Interviewer: This site on a DUF3081 domain-containing protein from Gammaproteobacteria mixes hydrophobic side chains with charged ones. How does a minibinder cover the former while accommodating the latter?

The target: MKNEIDSKFVLSVFEKMRQHGEKQEEKYVLGGLEAFTDFDGYTLFIEDALVKLRFGFHNQYDFEYAKEEHFEQFMKKMSAIDQNY

The starting binder: QPPPLSDVDAGFAVALVFLRIAARLSDEQAERLDRLIREARRRARPNASARDRARAILRLIQEVDPGAVRERAERIGERDPNDPVYRFLRSVQ

The predicted pose of the binder on its target:
């Protein structure tokens, strides 16, 4: 559902990935996820190998994934970061 | 010397401010900010650095929500005043 993720949850994960994650040149890495932005920060991304979350202005977001089980595993990683950090 | 602002941290600075205010802007404020950002992106120089692009966006956010950048900077600086994102957000104000 388009409203299953809100900016508060995304902020928590994104913030924690920056605070606790490994900084690389173009991204932060934590808990099997990568976080980065476009060049001016207007769009942000959280991804693993199989799922891409793109989050934009005004709570507009997209997921790209092939299988529902990939999405479920991705969301568990997001929730784990939010809960454990 | 504090570490310089990396390109990834410039983008994160914008995103962290942006996510903080996303739920509190009225529809009218959000529409205005979106128009200002689209215009700024059209006028941006092709070789503008990530830092310069982020600064431009942050200044537009300040026009629409004057406290947003300061509030985020204060939270980050409270945790770590040497954080390059904190110093960058301070420099925009």
């Amino acid at each position: 559902m388009k409203n299953e993720i809100d900016s508060k949850f995304v902020l928590s994960v994104f913030e924690k990935m920056r605070q606790h994650g490994e900084k690389q040149e173009e991204k932060y890495v934590l808990g099997g996820l990568e976080a980065f932005t476009d060049f001016d920060g207007y769009t942000l991304f959280i991804e693993d190998a199989l799922v891409k979350l793109r989050f934009g202005f005004h709570n507009q977001y997209d997921f790209e994934y092939a299988k529902e089980e990939h999405f479920e595993q991705f969301m568990k990683k997001m929730s784990a970061i939010d809960q454990n950090y | 010397q504090p570490p310089p602002l990396s390109d990834v941290d410039a983008g994160f600075a914008v995103a962290l401010v942006f996510l903080r205010i996303a739920a509190r802007l009225s529809d009218e404020q959000a529409e205005r900010l979106d128009r200002l950002i689209r215009e700024a992106r059209r006028r941006a120089r092709p070789n503008a650095s990530a830092r310069d692009r982020a600064r431009a966006i942050l200044r537009l956010i300040q026009e629409v929500d004057p406290g947003a950048v300061r509030e985020r900077a204060e939270r980050i600086g409270e945790r770590d005043p040497n954080d390059p994102v904190y110093r960058f957000l301070r420099s925009v104000q």

Designer: Its first helix lies against target Leu11, Phe14 and Phe55, its second meets target Tyr42 and Phe57, and its third reaches target Phe39 and Asp40. All structures and binding changes here come from computational modelling of the interface, not from measurement. Each design modifies the template, meaning the best binder so far.

Interviewer: What does L16H+R53Y do?

Designer: It is predicted to impair binding greatly. In the first helix, binder His16 hydrogen-bonds to target Arg18 but gives up leucine's contact with Phe14. Binder Tyr53 keeps arginine's partners. Lost hydrophobic cover may be the cost, though the replacements aren't separated.

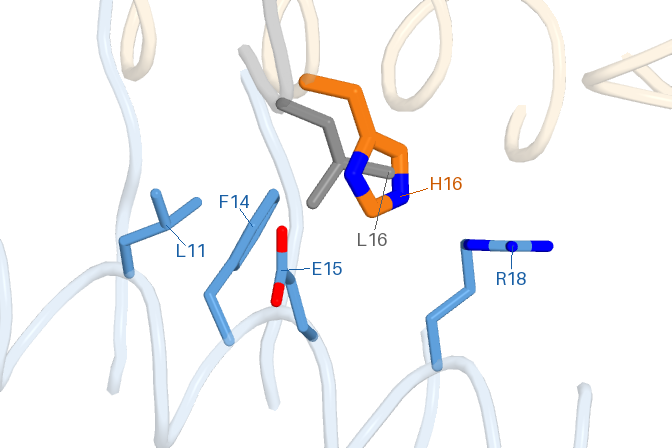
L16H, with the old side chain gray, the new one orange, and target Leu11, Phe14, Glu15 and Arg18 blue. In every panel, a dashed line is a polar contact in that particular model; only those that persist from model to model count as bonds in the text.

Interviewer: And R75H+D83I?

Designer: That is a much poorer predicted binder. The binder's loop residue Asp83 forms a salt bridge with target Arg18, which isoleucine cannot do, and binder Asp9 and Val85 lose their interactions with that arginine too. His75, in the binder's fourth helix, only grazes target Glu15.

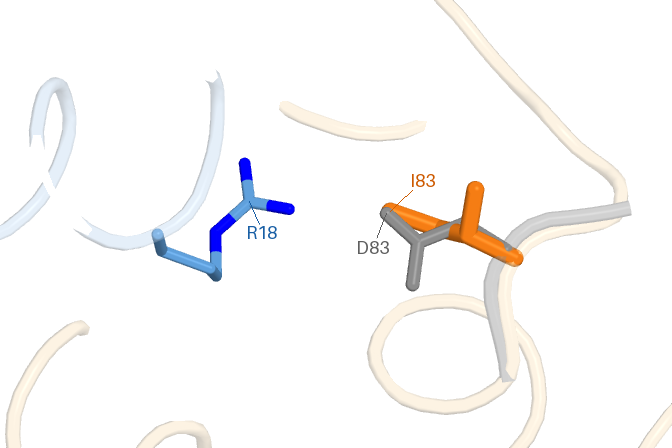
D83I beside target Arg18.

Interviewer: How does A23P fare?

Designer: It is predicted to improve binding and becomes the template. Binder Pro23 only brushes target Ser7 and Asn59, but binder Arg20 now meets target Leu11, and the binder's Ala22 backbone hydrogen-bonds to Asn59. Proline may help indirectly, by shaping the end of the first helix.

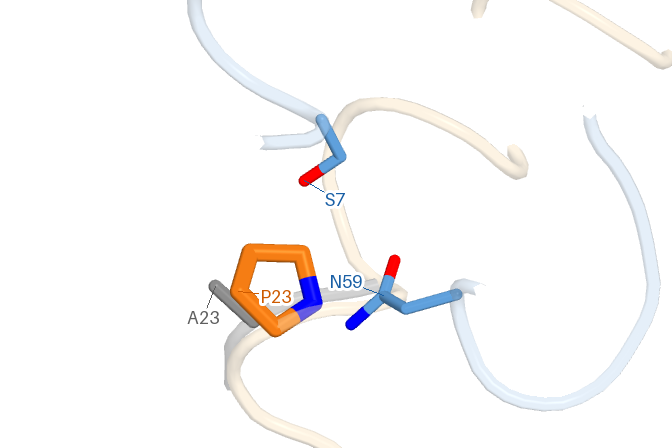
A23P with target Ser7 and Asn59.

Interviewer: What about F18D+R53N?

Designer: Predicted binding is severely impaired. Binder Asp18 and Asn53 both hydrogen-bond to the target backbone, but the Phe18 ring's packing against target Tyr42 and Gly56 disappears, and the binder shifts position. Placing a charge among aromatic residues is plausibly costly.

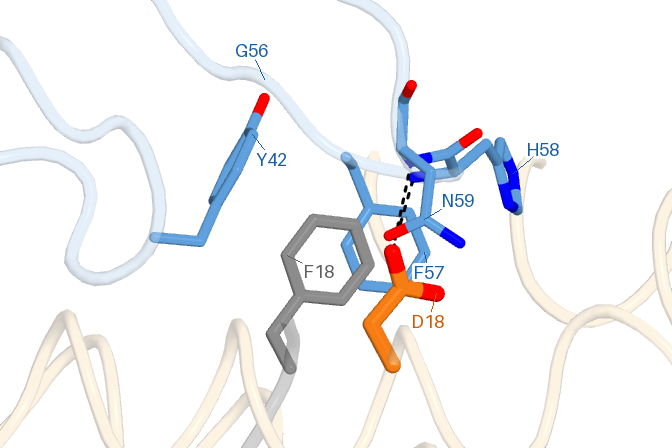
F18D with target Tyr42, Gly56, Phe57, His58 and Asn59.

Interviewer: And V8E+L19Q?

Designer: This design is a far poorer predicted binder. Glu8, in the binder's opening loop, puts negative charge beside target Glu26. Binder Gln19 brings a polar amide into a hydrophobic patch and loses leucine's contacts with target Val10 and Phe14. Either could hurt.

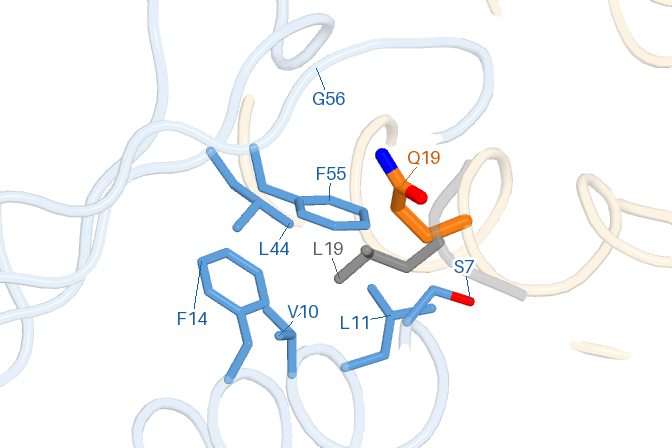
L19Q among target Ser7, Val10, Leu11, Phe14, Leu44, Phe55 and Gly56.

Interviewer: What happens with R53D?

Designer: It is predicted to impair binding sharply. Arg53 extends from the binder's third helix to target Phe39 and Asp40, whereas aspartate makes no lasting contact. It is probably too short, and its charge ill suited to that acidic loop.

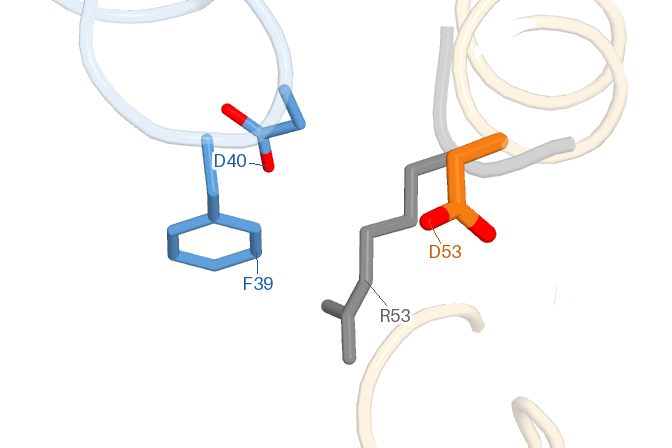
R53D with target Phe39 and Asp40.

Interviewer: And L19I?

Designer: It makes a poorer predicted binder. Binder Leu19 touches target Val10, Leu11, Phe14, Leu44 and Phe55, while isoleucine reaches just Leu11 and Glu15. Isoleucine branches closer to the backbone, so shape seems to matter along with hydrophobicity.

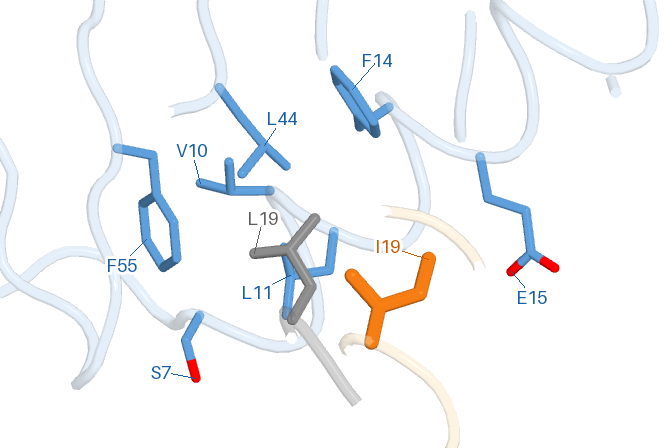
L19I among target Ser7, Val10, Leu11, Phe14, Glu15, Leu44 and Phe55.

Interviewer: How about F12L?

Designer: That is predicted to impair binding. In the first helix, binder Leu12 keeps target Phe14 and Tyr28 but loses the ring's contacts with Arg18, Ala35, Phe36 and Thr37. A flat side chain may fit this surface better.

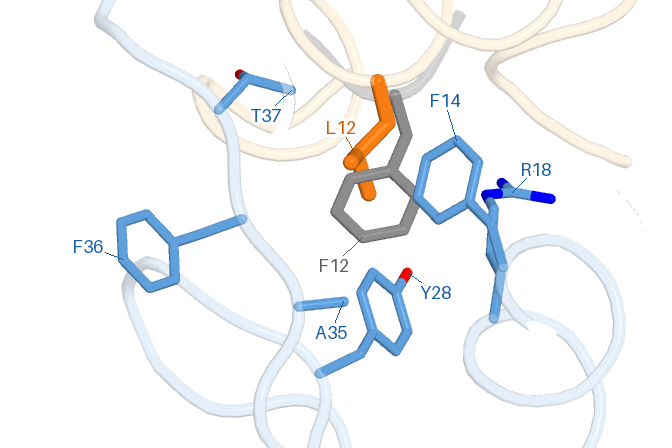
F12L with target Phe14, Arg18, Tyr28, Ala35, Phe36 and Thr37.

Interviewer: What does A30S+D34M give?

Designer: A poorer predicted binder. In the binder's second helix, position 30 loses its backbone hydrogen bond to target His58, and Met34 rests on target Tyr42 without aspartate's hydrogen bond. Both losses could contribute.

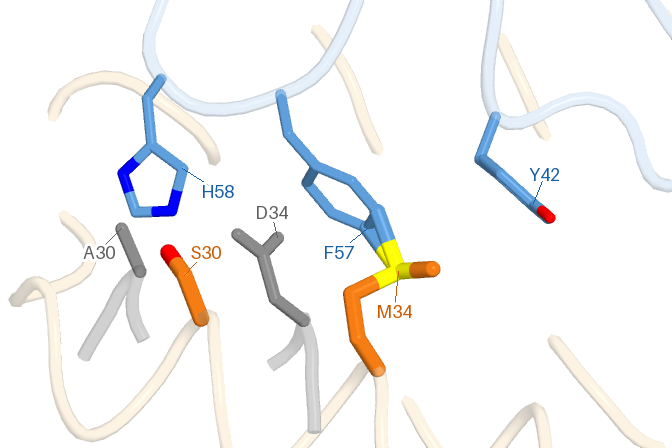
A30S+D34M with target Tyr42, Phe57 and His58.

Interviewer: And G11P+F18L?

Designer: This is a better predicted binder, so both join Pro23 in the template. Binder Pro11 lies against target Phe39 and Asp40, whereas glycine hardly touches the target. Binder Leu18 keeps target Tyr42 and trades Gly56 for Phe57. The binder's opening loop loses some contacts, and neither replacement can be credited alone.

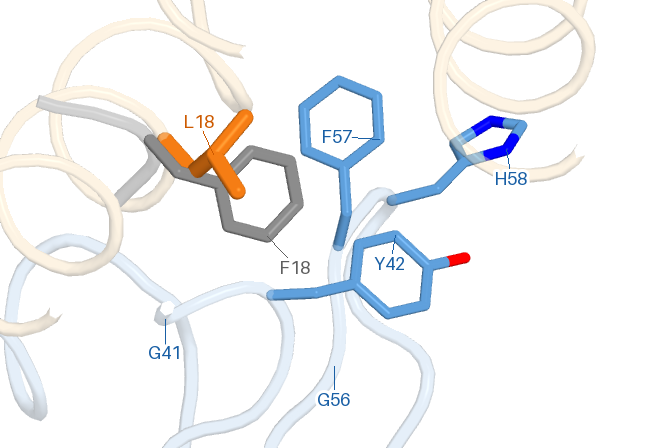
F18L with target Gly41, Tyr42, Gly56, Phe57 and His58.

Interviewer: What about V8P+A30G?

Designer: Predicted binding is essentially unchanged, and the template stays. Binder Pro8 meets target Glu26 as valine does. Binder Gly30, lacking alanine's methyl group, only skims target Phe57 and His58.

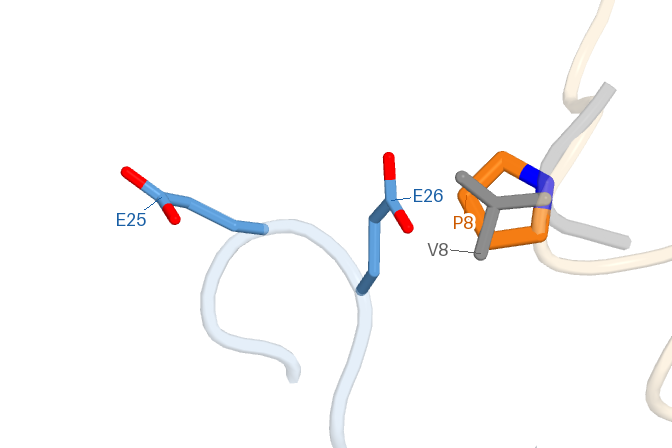
V8P beside target Glu25 and Glu26.

Interviewer: And V8P+F12H?

Designer: The pair is predicted to improve binding, and both carry forward. Binder His12 keeps a flat ring against target Phe14, Tyr28 and Thr37, gives up Phe36, and adds a hydrogen bond to the Glu26 backbone. Binder Pro8 keeps valine's contact. The new bond is a plausible explanation, though histidine isn't tested alone.

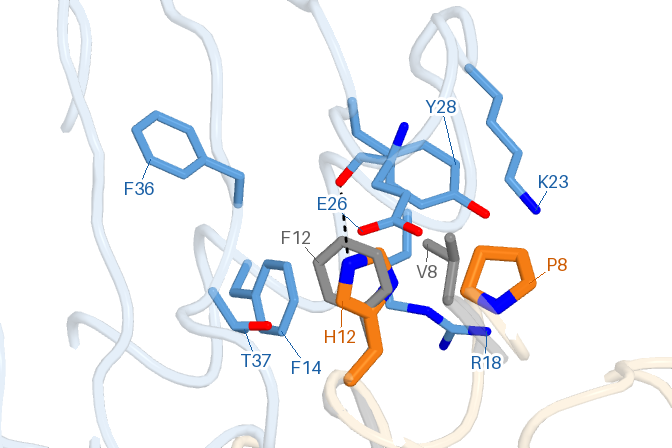
V8P+F12H with target Phe14, Arg18, Lys23, Glu26, Tyr28, Phe36 and Thr37.

Interviewer: How does I21T+A54S compare?

Designer: It is about level in predicted binding, so neither is kept. Binder Ser54 gains a hydrogen bond to the backbone of target Asp40, but binder Arg53 stops packing there, and Thr21 loses a faint contact with target Phe57. These changes may cancel.

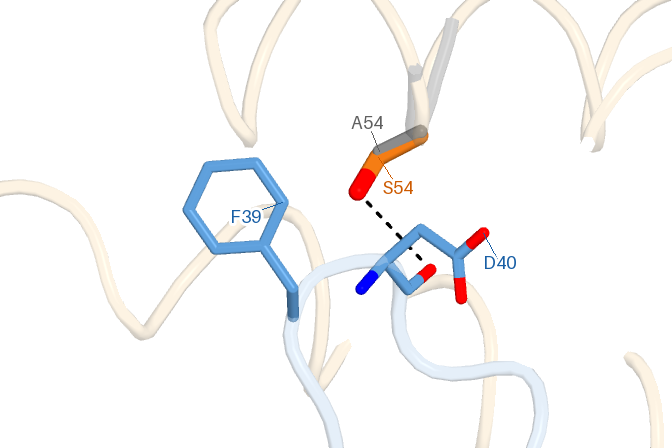
A54S with target Phe39 and Asp40.

Interviewer: What does P8S+L33I do?

Designer: It is predicted to impair binding. Binder Ser8 adds a hydrogen bond to target Lys23, and binder Ile33 still meets target Phe57, so the direct contacts don't explain it. Packing lost elsewhere, at target Asp40 and Phe57, might matter.

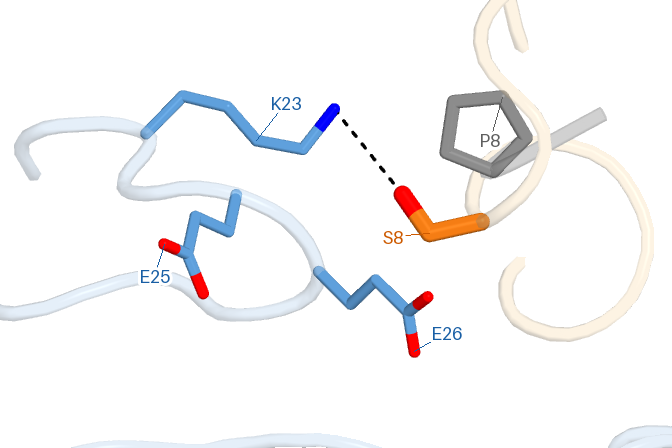
P8S with target Lys23, Glu25 and Glu26.

Interviewer: And R41I?

Designer: The result is a poorer predicted binder. From the binder's second helix, Arg41 forms salt bridges with target Asp38 and Asp40 and leans on Tyr42. Isoleucine retains only packing against Asp40, suggesting that the positive charge and long reach are useful here.

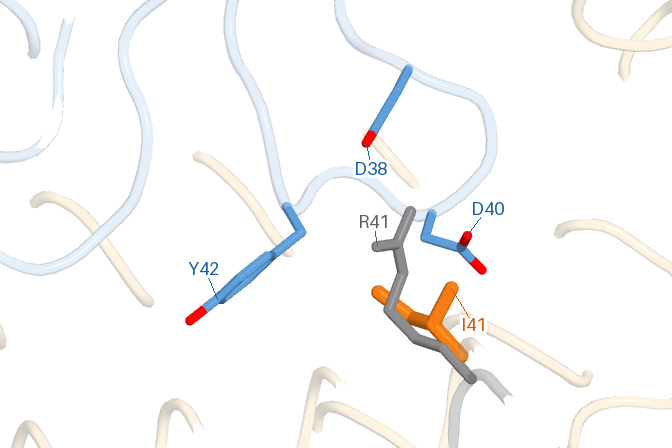
R41I with target Asp38, Asp40 and Tyr42.

Interviewer: What about L25W+I57R?

Designer: It is predicted to impair binding heavily. Arg57, in the binder's third helix, gains a salt bridge to target Asp40 and a hydrogen bond to Tyr42. Yet the binder's loop residue Trp25 finds no stable partner, binder Pro11 loses target Asp40, and binder Leu19 loses target Ser7. The larger side chains may disturb the surrounding fit.

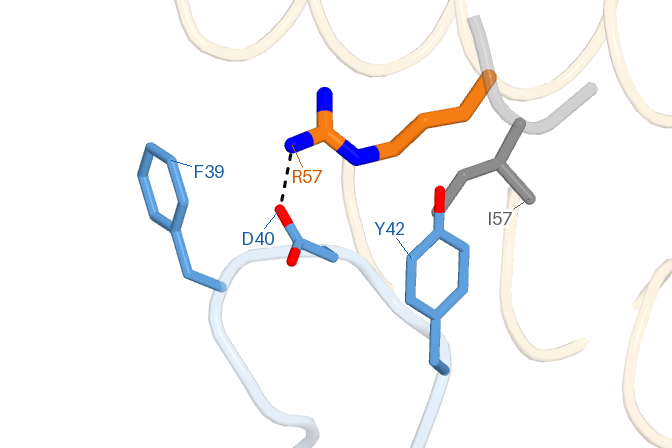
I57R with target Phe39, Asp40 and Tyr42.

Interviewer: And L18M?

Designer: That is a poorer predicted binder. Binder Met18 touches target Tyr42 and Phe57 just as leucine does, leaving the cause unclear, although binder Arg41 and Arg53 lose packing against target Asp40.

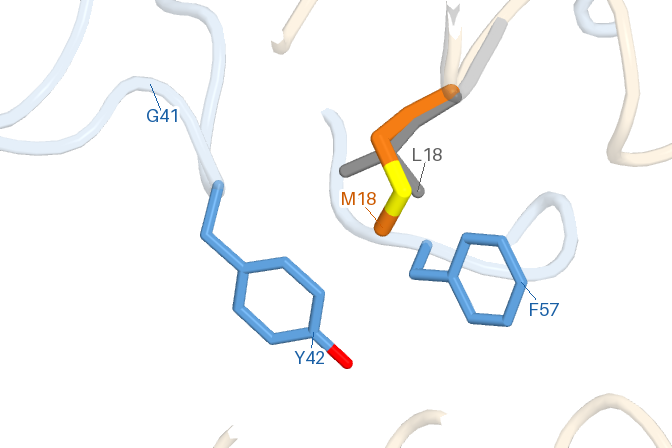
L18M with target Gly41, Tyr42 and Phe57.

Interviewer: Which design is best overall?

Designer: V8P+G11P+F12H+F18L+A23P, a far better predicted binder than the start, with a confidently modelled interface.

Its sequence: QPPPLSDPDAPHAVALVLLRIAPRLSDEQAERLDRLIREARRRARPNASARDRARAILRLIQEVDPGAVRERAERIGERDPNDPVYRFLRSVQ

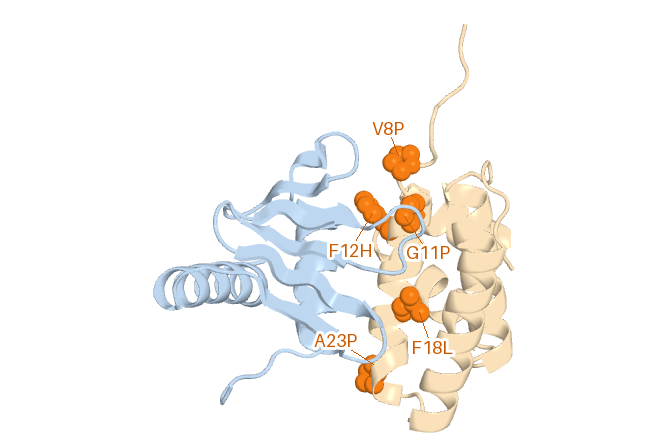
The final complex, with the target pale blue, the binder pale orange, and side chains that differ from the start as orange spheres.

Interviewer: So what does this target want from a binder?

Designer: The predictions favor a first helix with well-fitted hydrophobic side chains: binder Leu19 against target Val10, Leu11 and Phe55, Leu18 against target Tyr42 and Phe57, and Leu16 against target Phe14. Binder position 12 seems to want a flat ring, with histidine also offering a hydrogen bond. Proline is favored at binder position 23, and at 8 and 11 in the combinations kept.

Around that core, they favor complementary polar groups: binder Arg41 and Arg53 at the target's acidic loop, binder Asp83 at target Arg18, and binder Asp34 at target Tyr42. They argue against acids near target Asp40 or, less certainly, Glu26, and against designs that put polar residues at binder positions 18 and 19. Even isoleucine at 19 or methionine at 18 is predicted to impair binding, and an added salt bridge or hydrogen bond need not help when the surrounding packing suffers.